Substitutions in an antibody Fv directed at ferrous iron transport protein A

Target, ferrous iron transport protein A from Erysipelotrichaceae: MTTLSTIEIGQTVEVKKLDLDEATALRLQSLGMIIGTKITVLARKGKGTMIIDLRKTRFALGPSITEHIEVEHV

Starting Fv: VH: EVQLLESGGRLVQPGGSLTLSCAASGFTFDDYHMSWLRQAPGKGLEWVSGILGASDFAYYAASVKGRFTISRDNSKNTLYLQMNSLTADDTAVYYCAKDDEDLDIPGYIEYWGQGTLVTVSS VL: DIQMTQSPSTLSASVGDRVNITCRASQSIAYFLAWYQQKPGKAPKFLMYKASNLATGVPSRFSGSGSGTEFTLTISSLQPDDFATYYCQHYFNFPITFGQGTKVEIK

The predicted pose of the binder on its target:
Amino acid sequence: MTTLSTIEIGQTVEVKKLDLDEATALRLQSLGMIIGTKITVLARKGKGTMIIDLRKTRFALGPSITEHIEVEHV
Amino acid sequence: EVQLLESGGRLVQPGGSLTLSCAASGFTFDDYHMSWLRQAPGKGLEWVSGILGASDFAYYAASVKGRFTISRDNSKNTLYLQMNSLTADDTAVYYCAKDDEDLDIPGYIEYWGQGTLVTVSS
Amino acid sequence: DIQMTQSPSTLSASVGDRVNITCRASQSIAYFLAWYQQKPGKAPKFLMYKASNLATGVPSRFSGSGSGTEFTLTISSLQPDDFATYYCQHYFNFPITFGQGTKVEIK
Repeated sequence: MTTLSTIEIGQTVEVKKLDLDEATALRLQSLGMIIGTKITVLARKGKGTMIIDLRKTRFALGPSITEHIEVEHV
Repeated sequence: EVQLLESGGRLVQPGGSLTLSCAASGFTFDDYHMSWLRQAPGKGLEWVSGILGASDFAYYAASVKGRFTISRDNSKNTLYLQMNSLTADDTAVYYCAKDDEDLDIPGYIEYWGQGTLVTVSS
Repeated sequence: DIQMTQSPSTLSASVGDRVNITCRASQSIAYFLAWYQQKPGKAPKFLMYKASNLATGVPSRFSGSGSGTEFTLTISSLQPDDFATYYCQHYFNFPITFGQGTKVEIK
């Protein structure tokens, strides 16, 4: 199983599972992150924060979230 | 102790420009999303702009996009807001704000500066 | 954008009263709601996150409840320091938005 937290800068992956509490998962889904969504990792900052591109929107996600997003290389 | 101190608010004419600054201390500045918010006199609160811990990604409310530019200098622990093409609708107290550590998407505002007043009037 | 609507707009109360302020979201925001207190001429003060979690240093007479679209801020026994304007704010998605405020005035 591969999590978003392990993905290198410049890679694009596909979301397979949001292994997070229901409220946080709903919040991410509201931002466009559903099963099958493609995510590109743009940068890593500070304390493990990842900058991602998702549906032409850019987000920063901390490791408490990225460690629980299961992904697959595309 | 987290401290946020805004400066630069003053009277400007419509169409004018102004740069606001916010000196930050008491936390690792680079690690946090920072925001500007505003409050027009007698009105509620409005989020204006945010910038990620790295200074390479910023986002804006629709009402200011194309006119305002948020930036940060992490070596000086300072947040900036460049405001161009000002109109009377931009008159407000502007607040510098720090988000929580765990999520670098728009969140709740844990710490607020004291604000700096911008007045846009003929 | 998610619209936040507070009620009442103004509330008159006496010291010792139990006060309830309601906040409604135009769509579900789960529990991603914060509350702020603001006194005239001052910056907002952070009170509460996740609908019910008190910020550090906030007195226990403040409590919050709700999820989804309806939320309540309660002050169990109003104190002189509590006369202020209260704002709710969602942080479910972008952009974050605030309610219009509820002013709590002395009766």

The site had two parts. The light chain lay against a helix bearing A23, T24, L26, R27 and S30, and reached the nearby loop residue D21. The heavy chain covered a strand surface that included K45, I51, R58 and A60. Binder residues carry the prefix H: or L: and are numbered sequentially along each chain, while target residues have no prefix. All structures and effects on binding described here were computed, not measured. Each step modified the template, meaning the best design up to that point.

Step 1 combined H:D104T with L:F32W and was predicted to strengthen binding. In CDR-H3, the aspartate had only grazed A60, whereas threonine packed against L61 and I65 and hydrogen-bonded to the G62 backbone. In CDR-L1, tryptophan kept the phenylalanine's contacts with A23, T24 and R27 and added a hydrogen bond to the A23 backbone, which an indole NH can donate and a phenyl ring cannot. Either could have helped, and both entered the template.

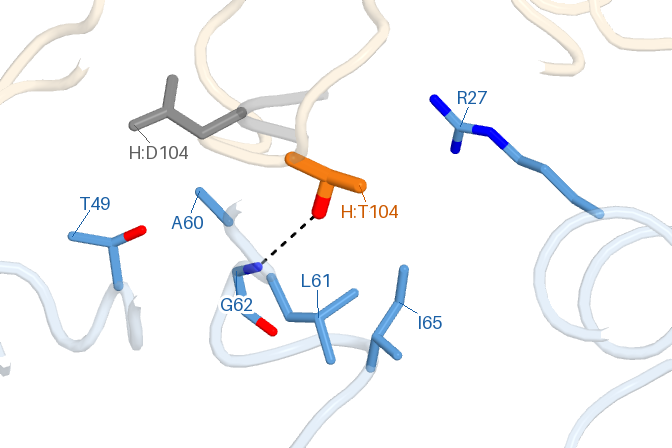
H:D104T near L61, G62 and I65, with the old side chain in gray, the new one in orange and target residues in blue. Throughout, dashed lines are the polar contacts of just the one model drawn; the text counts only contacts that most of the models share.

Step 2, L:Y31M with L:N93S, was expected to give a much weaker binder. The CDR-L1 tyrosine had hydrogen-bonded to D21 and rested on A23, and the CDR-L3 asparagine had hydrogen-bonded to S30. The variant could not be placed reliably on the target, so its contacts were unknown, although methionine has no hydroxyl to offer D21. The template was kept.

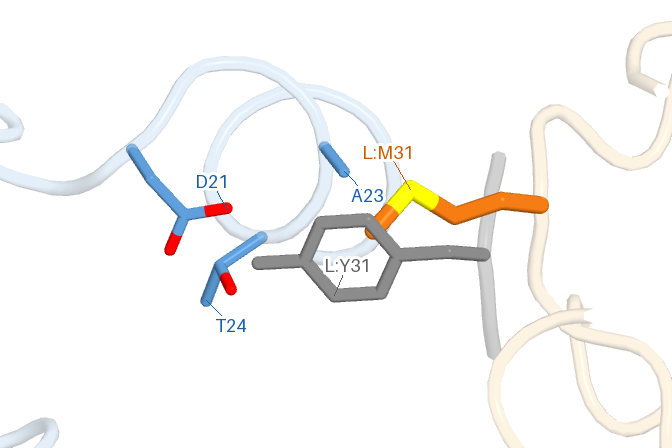
L:Y31M beside D21, A23 and T24.

In step 3, H:T104E and L:A30Y were predicted to weaken binding. Glutamate formed a salt bridge with R27 and still touched L61, but gave up I65 and the G62 hydrogen bond. The CDR-L1 tyrosine lay on L26, where alanine had met A23, and L:Y91 lost its packing against R27. The new charge pair apparently did not cover these losses, and neither substitution was retained.

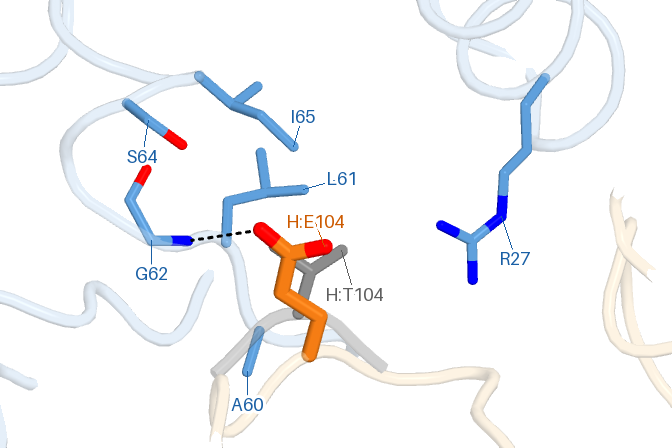
H:T104E with R27, L61, G62 and I65.

Step 4 introduced H:G53W, H:Y59H and H:P106V, which together were predicted to strengthen binding greatly. The CDR-H2 glycine had scarcely reached K45, while tryptophan spread across A43, R44, K45, T49 and I51. Histidine kept only the tyrosine's hydrogen bond to the R58 backbone. In CDR-H3, valine merely brushed R27, where proline had made a backbone hydrogen bond and also touched L31.

Around them, H:D30 and H:D31 engaged K45, and H:E101 moved its salt bridge from K47 to R27. Covering the strand surface with a broad ring seemed the likeliest source of the gain, though it was not tested alone. All three substitutions were carried forward.

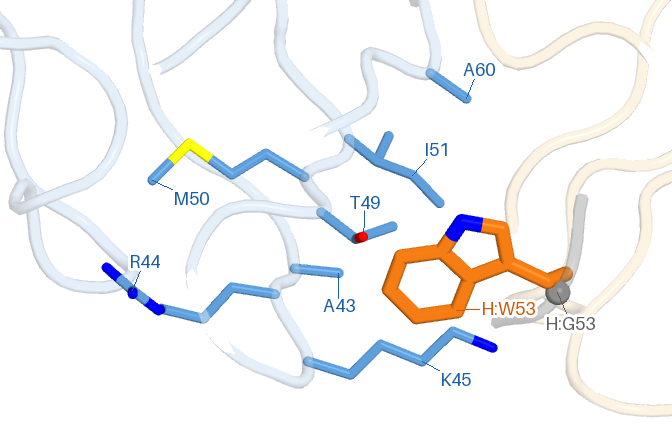
H:G53W with A43, R44, K45, T49 and I51.

Step 5 paired H:L52I with L:A30W, and a much weaker binder was expected. The CDR-H2 leucine had sat against I51 and F59, and the alanine against A23. No dependable model of the new complex emerged. Branching near the backbone at H:52 or bulk at L:30 may have spoiled the fit. The template stood.

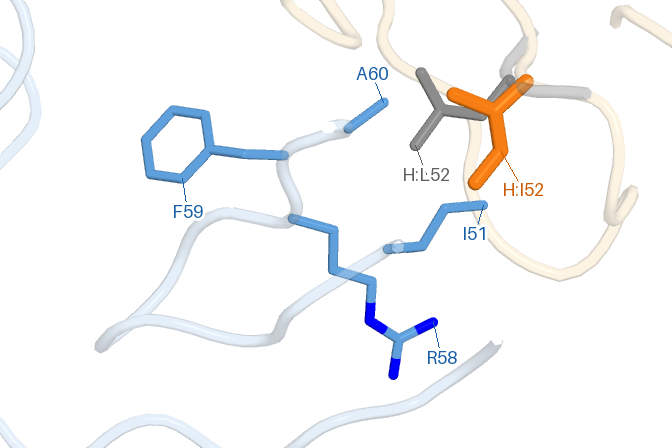
H:L52I, laid onto the earlier design's pose, near I51, R58, F59 and A60.

Step 6 made H:W53P and L:W32F, a pair predicted to weaken binding. Proline touched only A60 in place of the tryptophan's wide patch, and H:D30 and H:D31 let go of K45. Phenylalanine lost T24 and the hydrogen bond to A23. The result was consistent with useful roles for the tryptophans, without separating them, and both stayed.

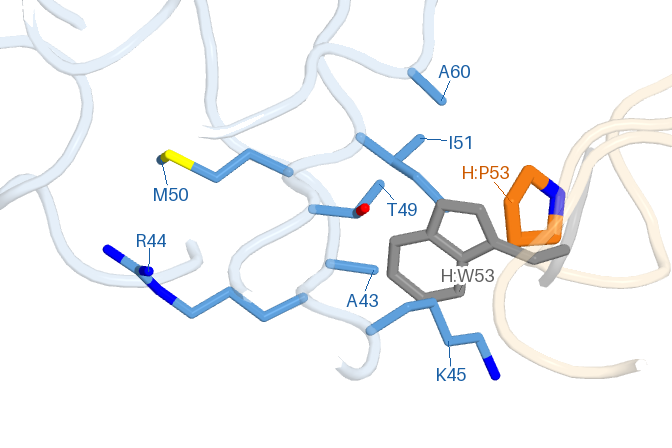
H:W53P among A43, K45, T49, I51 and A60.

With H:H59Y and L:Y91V, step 7 was expected to yield a weaker binder. The restored tyrosine at H:59 kept the hydrogen bond to R58 and added packing there. Valine in CDR-L3 preserved the backbone hydrogen bond to R27 but no longer lay against that residue, which suggested that the cost arose at L:91. The pair was dropped.

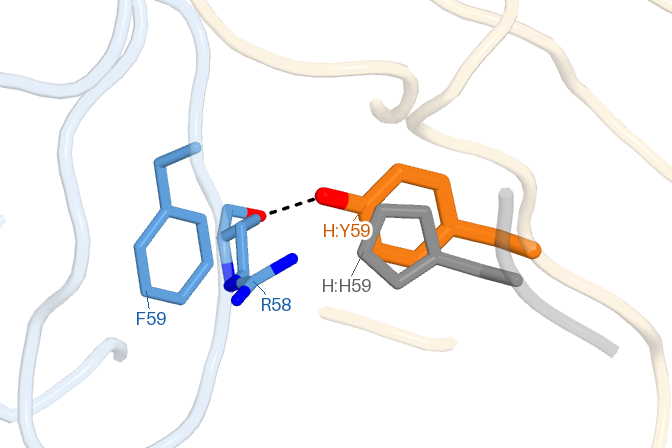
H:H59Y next to R58 and F59.

Step 8 tried H:I105V with L:Y91W and was predicted to weaken binding. Isoleucine had skimmed T57, R58 and F59, and the shorter valine made no consistent contact. Tryptophan held R27 much as tyrosine had, but H:E101 lost its salt bridge to R27 and H:L103 left L28. The harm may therefore have come indirectly, through a shift in CDR-H3. The template did not change.

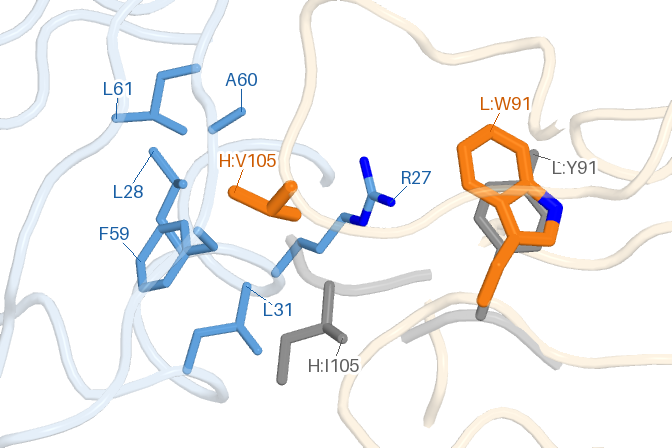
H:I105V and L:Y91W near R27, L28 and F59, with the old binder laid onto the new pose.

Step 9 brought together H:E101Y, L:Y31F and L:N93R, and binding was predicted to weaken sharply. The original residues had supplied the R27 salt bridge, the D21 hydrogen bond and packing against L31, respectively. The variant's placement was too uncertain to read contacts from, but it lacked both the carboxylate and the hydroxyl behind those polar interactions. It was set aside.

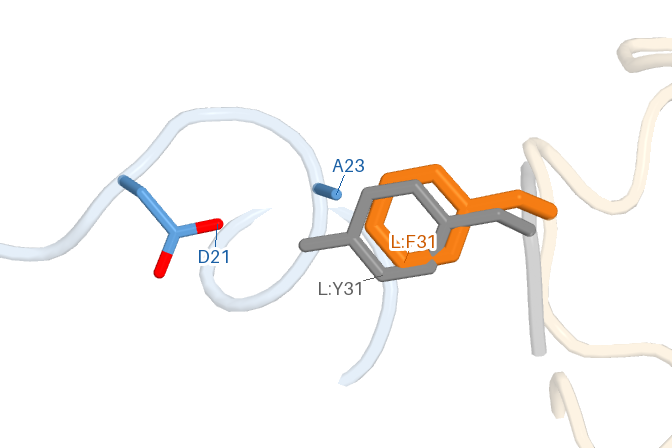
L:Y31F with D21 and A23.

In step 10, H:L52Y and H:T104S gave what was expected to be a weaker binder. Tyrosine kept I51 and F59, adding A60 and a hydrogen bond to the R58 backbone. Serine bonded to the A60 backbone, which threonine had by then been holding through its own main chain. Elsewhere, H:D30 lost its bond to K45 and H:D102 its packing on G62. These mixed changes did not clearly explain the result, and the template remained.

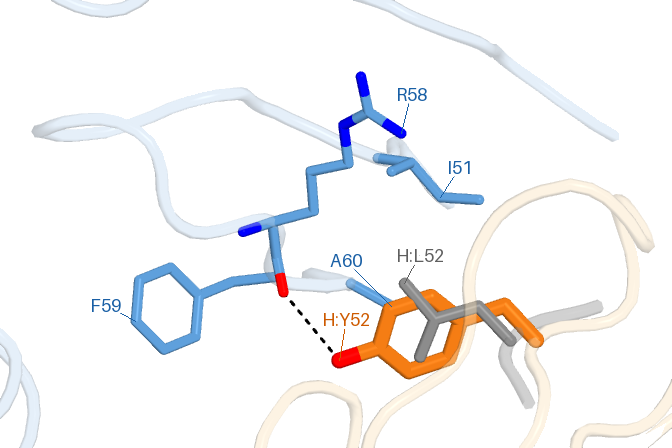
H:L52Y alongside I51, R58, F59 and A60.

Step 11 comprised H:F57V, H:L103D and L:Y91N and was predicted to weaken binding greatly. In CDR-H2, valine kept R58 but lost L42 and I51. The CDR-H3 leucine had nestled among R27, L28, L61 and I65, whereas aspartate touched only G62. Asparagine lost the tyrosine's packing on R27, and the H:E101 salt bridge and the H:D102 contacts with G62 also disappeared. H:I105 moved onto the helix, but this apparently could not replace so much hydrophobic contact. None of the three was kept.

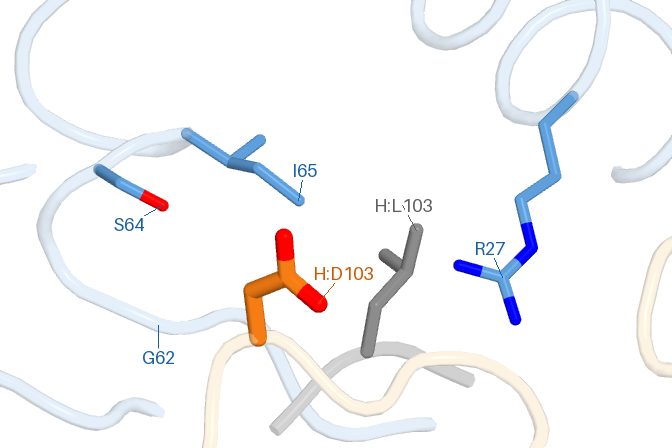
H:L103D near R27, G62, S64 and I65, with the old binder laid onto the new pose.

For step 12, H:D102T, H:L103F and L:Y31F, the prediction was a far weaker binder. Threonine lost the aspartate's hydrogen bonds to G62 and S64, and L:F31 stayed on A23 without bonding to D21. H:F103 kept the leucine's contacts and added L31 and A60, yet other heavy-chain contacts with R44, K45 and R58 fell away. The lost polar interactions plausibly outweighed the added packing. The template was retained.

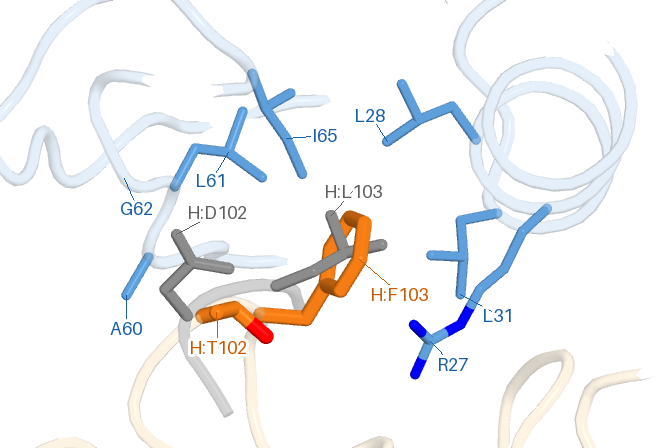
H:L103F and H:D102T with R27, L28, L31, A60, L61 and G62.

Step 13 made H:T104D and H:I105P and was expected to produce a stronger binder. Aspartate, the starting residue, kept the main-chain hydrogen bond with A60 and also packed against it. Proline settled on F59, which isoleucine had only skimmed. H:L52 gained R58, and H:L103 exchanged L61 for L31. Proline may have steadied the loop by restricting its backbone, though its share could not be isolated. Both substitutions joined the template.

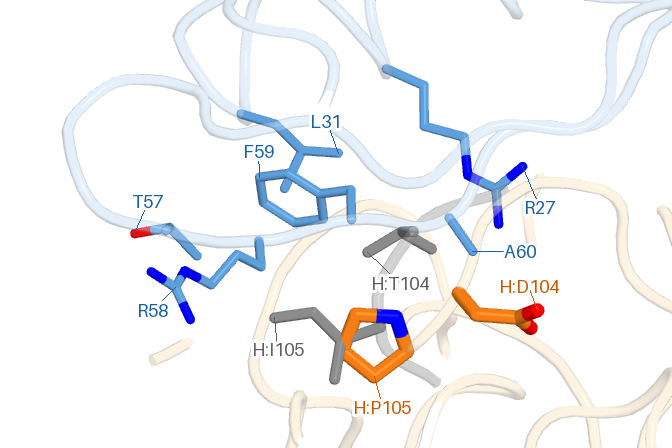
H:T104D and H:I105P beside T57, R58, F59 and A60.

In step 14, H:D56Y with H:D102M was predicted to weaken binding. Position H:56 went from a marginal contact with R58 to none that persisted. Methionine kept the main-chain bond to G62 and reached P63, but lost the hydrogen bond to S64, a probable cost of removing the carboxylate. H:L103 also traded L28 for L61. Neither substitution was adopted.

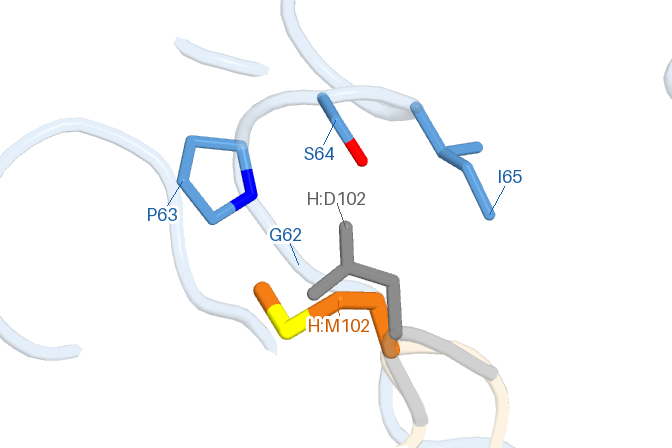
H:D102M by G62, P63, S64 and I65.

Step 15 combined H:F57I, H:D102R and H:L103I, and the variant was expected to be a much weaker binder. H:I57 lost L42 and I51, and arginine found no stable partner in place of G62 and S64. H:I103 left R27, L28, L31 and F59 for L61, G62 and I65, while H:L52 lost most of its packing. With both loops disturbed, no single cause could be assigned. The template stayed as it was.

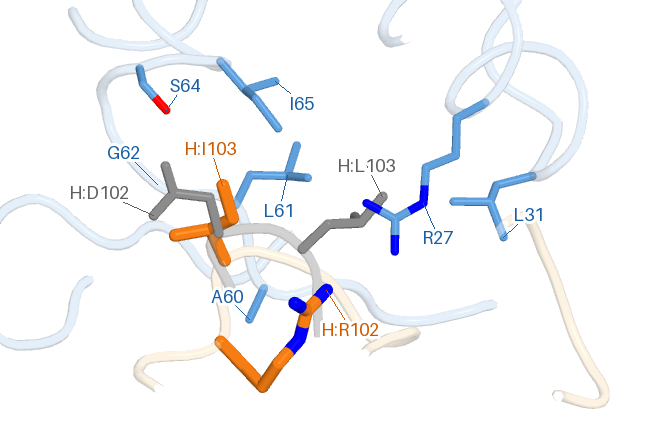
H:L103I and H:D102R with R27, L31, L61, G62, S64 and I65.

Step 16, H:D30N plus H:E101I, was predicted to weaken binding. In CDR-H1, asparagine made a backbone hydrogen bond to K45, which the aspartate had by then been only grazing. Isoleucine gave up the R27 salt bridge and made no lasting contact, and H:D104 lost its packing on A60. The missing charge pair seemed the likeliest cause, and the variant was discarded.

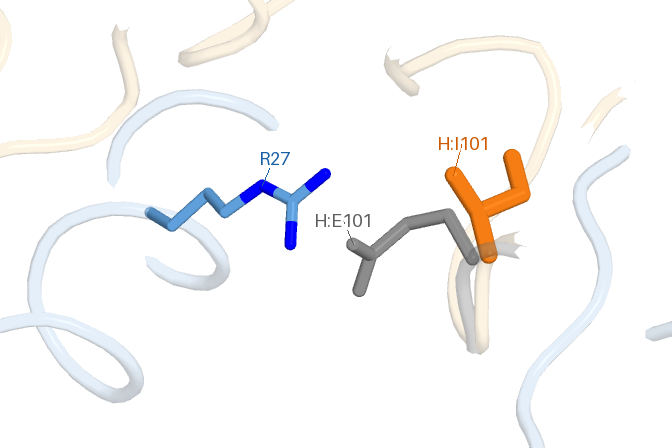
H:E101I and the target's R27.

Step 17 introduced H:L52V, H:L103I and H:G107K, which were predicted to weaken binding severely. Valine held I51 but no longer reached R58, F59 or A60. Isoleucine kept R27 and L31 but swapped L28 and F59 for L61, and lysine, like glycine, hardly met R27. H:W53 also lost A43 and M50. Thinner packing over the strands probably contributed, and the template was left unchanged.

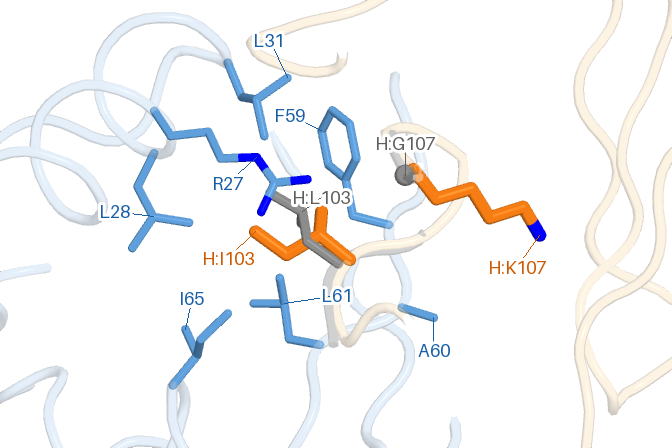
H:L103I and H:G107K near R27, L28, L31, F59 and L61.

The best design was the template from step 13, which was expected to be a much stronger binder than the starting Fv and had a confidently modelled interface. It carried H:G53W, H:Y59H, H:I105P, H:P106V and L:F32W, with H:104 back at aspartate. In this model, H:V106 made a backbone hydrogen bond to R27 and touched L31.

Final Fv: VH: EVQLLESGGRLVQPGGSLTLSCAASGFTFDDYHMSWLRQAPGKGLEWVSGILWASDFAHYAASVKGRFTISRDNSKNTLYLQMNSLTADDTAVYYCAKDDEDLDPVGYIEYWGQGTLVTVSS VL: DIQMTQSPSTLSASVGDRVNITCRASQSIAYWLAWYQQKPGKAPKFLMYKASNLATGVPSRFSGSGSGTEFTLTISSLQPDDFATYYCQHYFNFPITFGQGTKVEIK

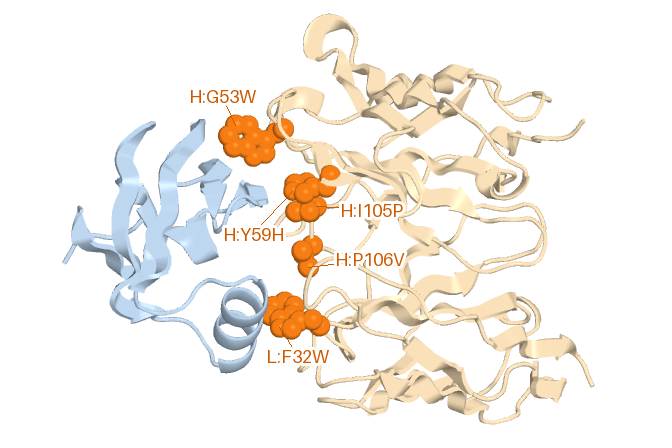
The whole final complex, with the target in pale blue, the binder in pale orange and side chains that differ from the start as orange spheres.

Because substitutions always came in groups, the preferences at single positions remained inferences. On the strands, the predictions favored broad hydrophobic cover: tryptophan at H:53, leucine at H:52, phenylalanine at H:57 and proline at H:105. Against the helix, they favored leucine at H:103, tryptophan at L:32, tyrosine at L:91 and a small residue at L:30, alongside L:F92, which was never varied. The preferred polar partners were glutamate at H:101 for R27, aspartate at H:102 for S64 and tyrosine at L:31 for D21, while the unchanged H:D31 paired with K45. Both aspartate and threonine at H:104 appeared in improved designs.

The predictions went against designs that removed those polar partners, put a large ring at L:30, shrank the aromatic residues at H:53, H:57 or L:91, or replaced the leucines at H:52 and H:103, even with similar side chains. Extra local contact was generally not favored when established contacts elsewhere were lost with it.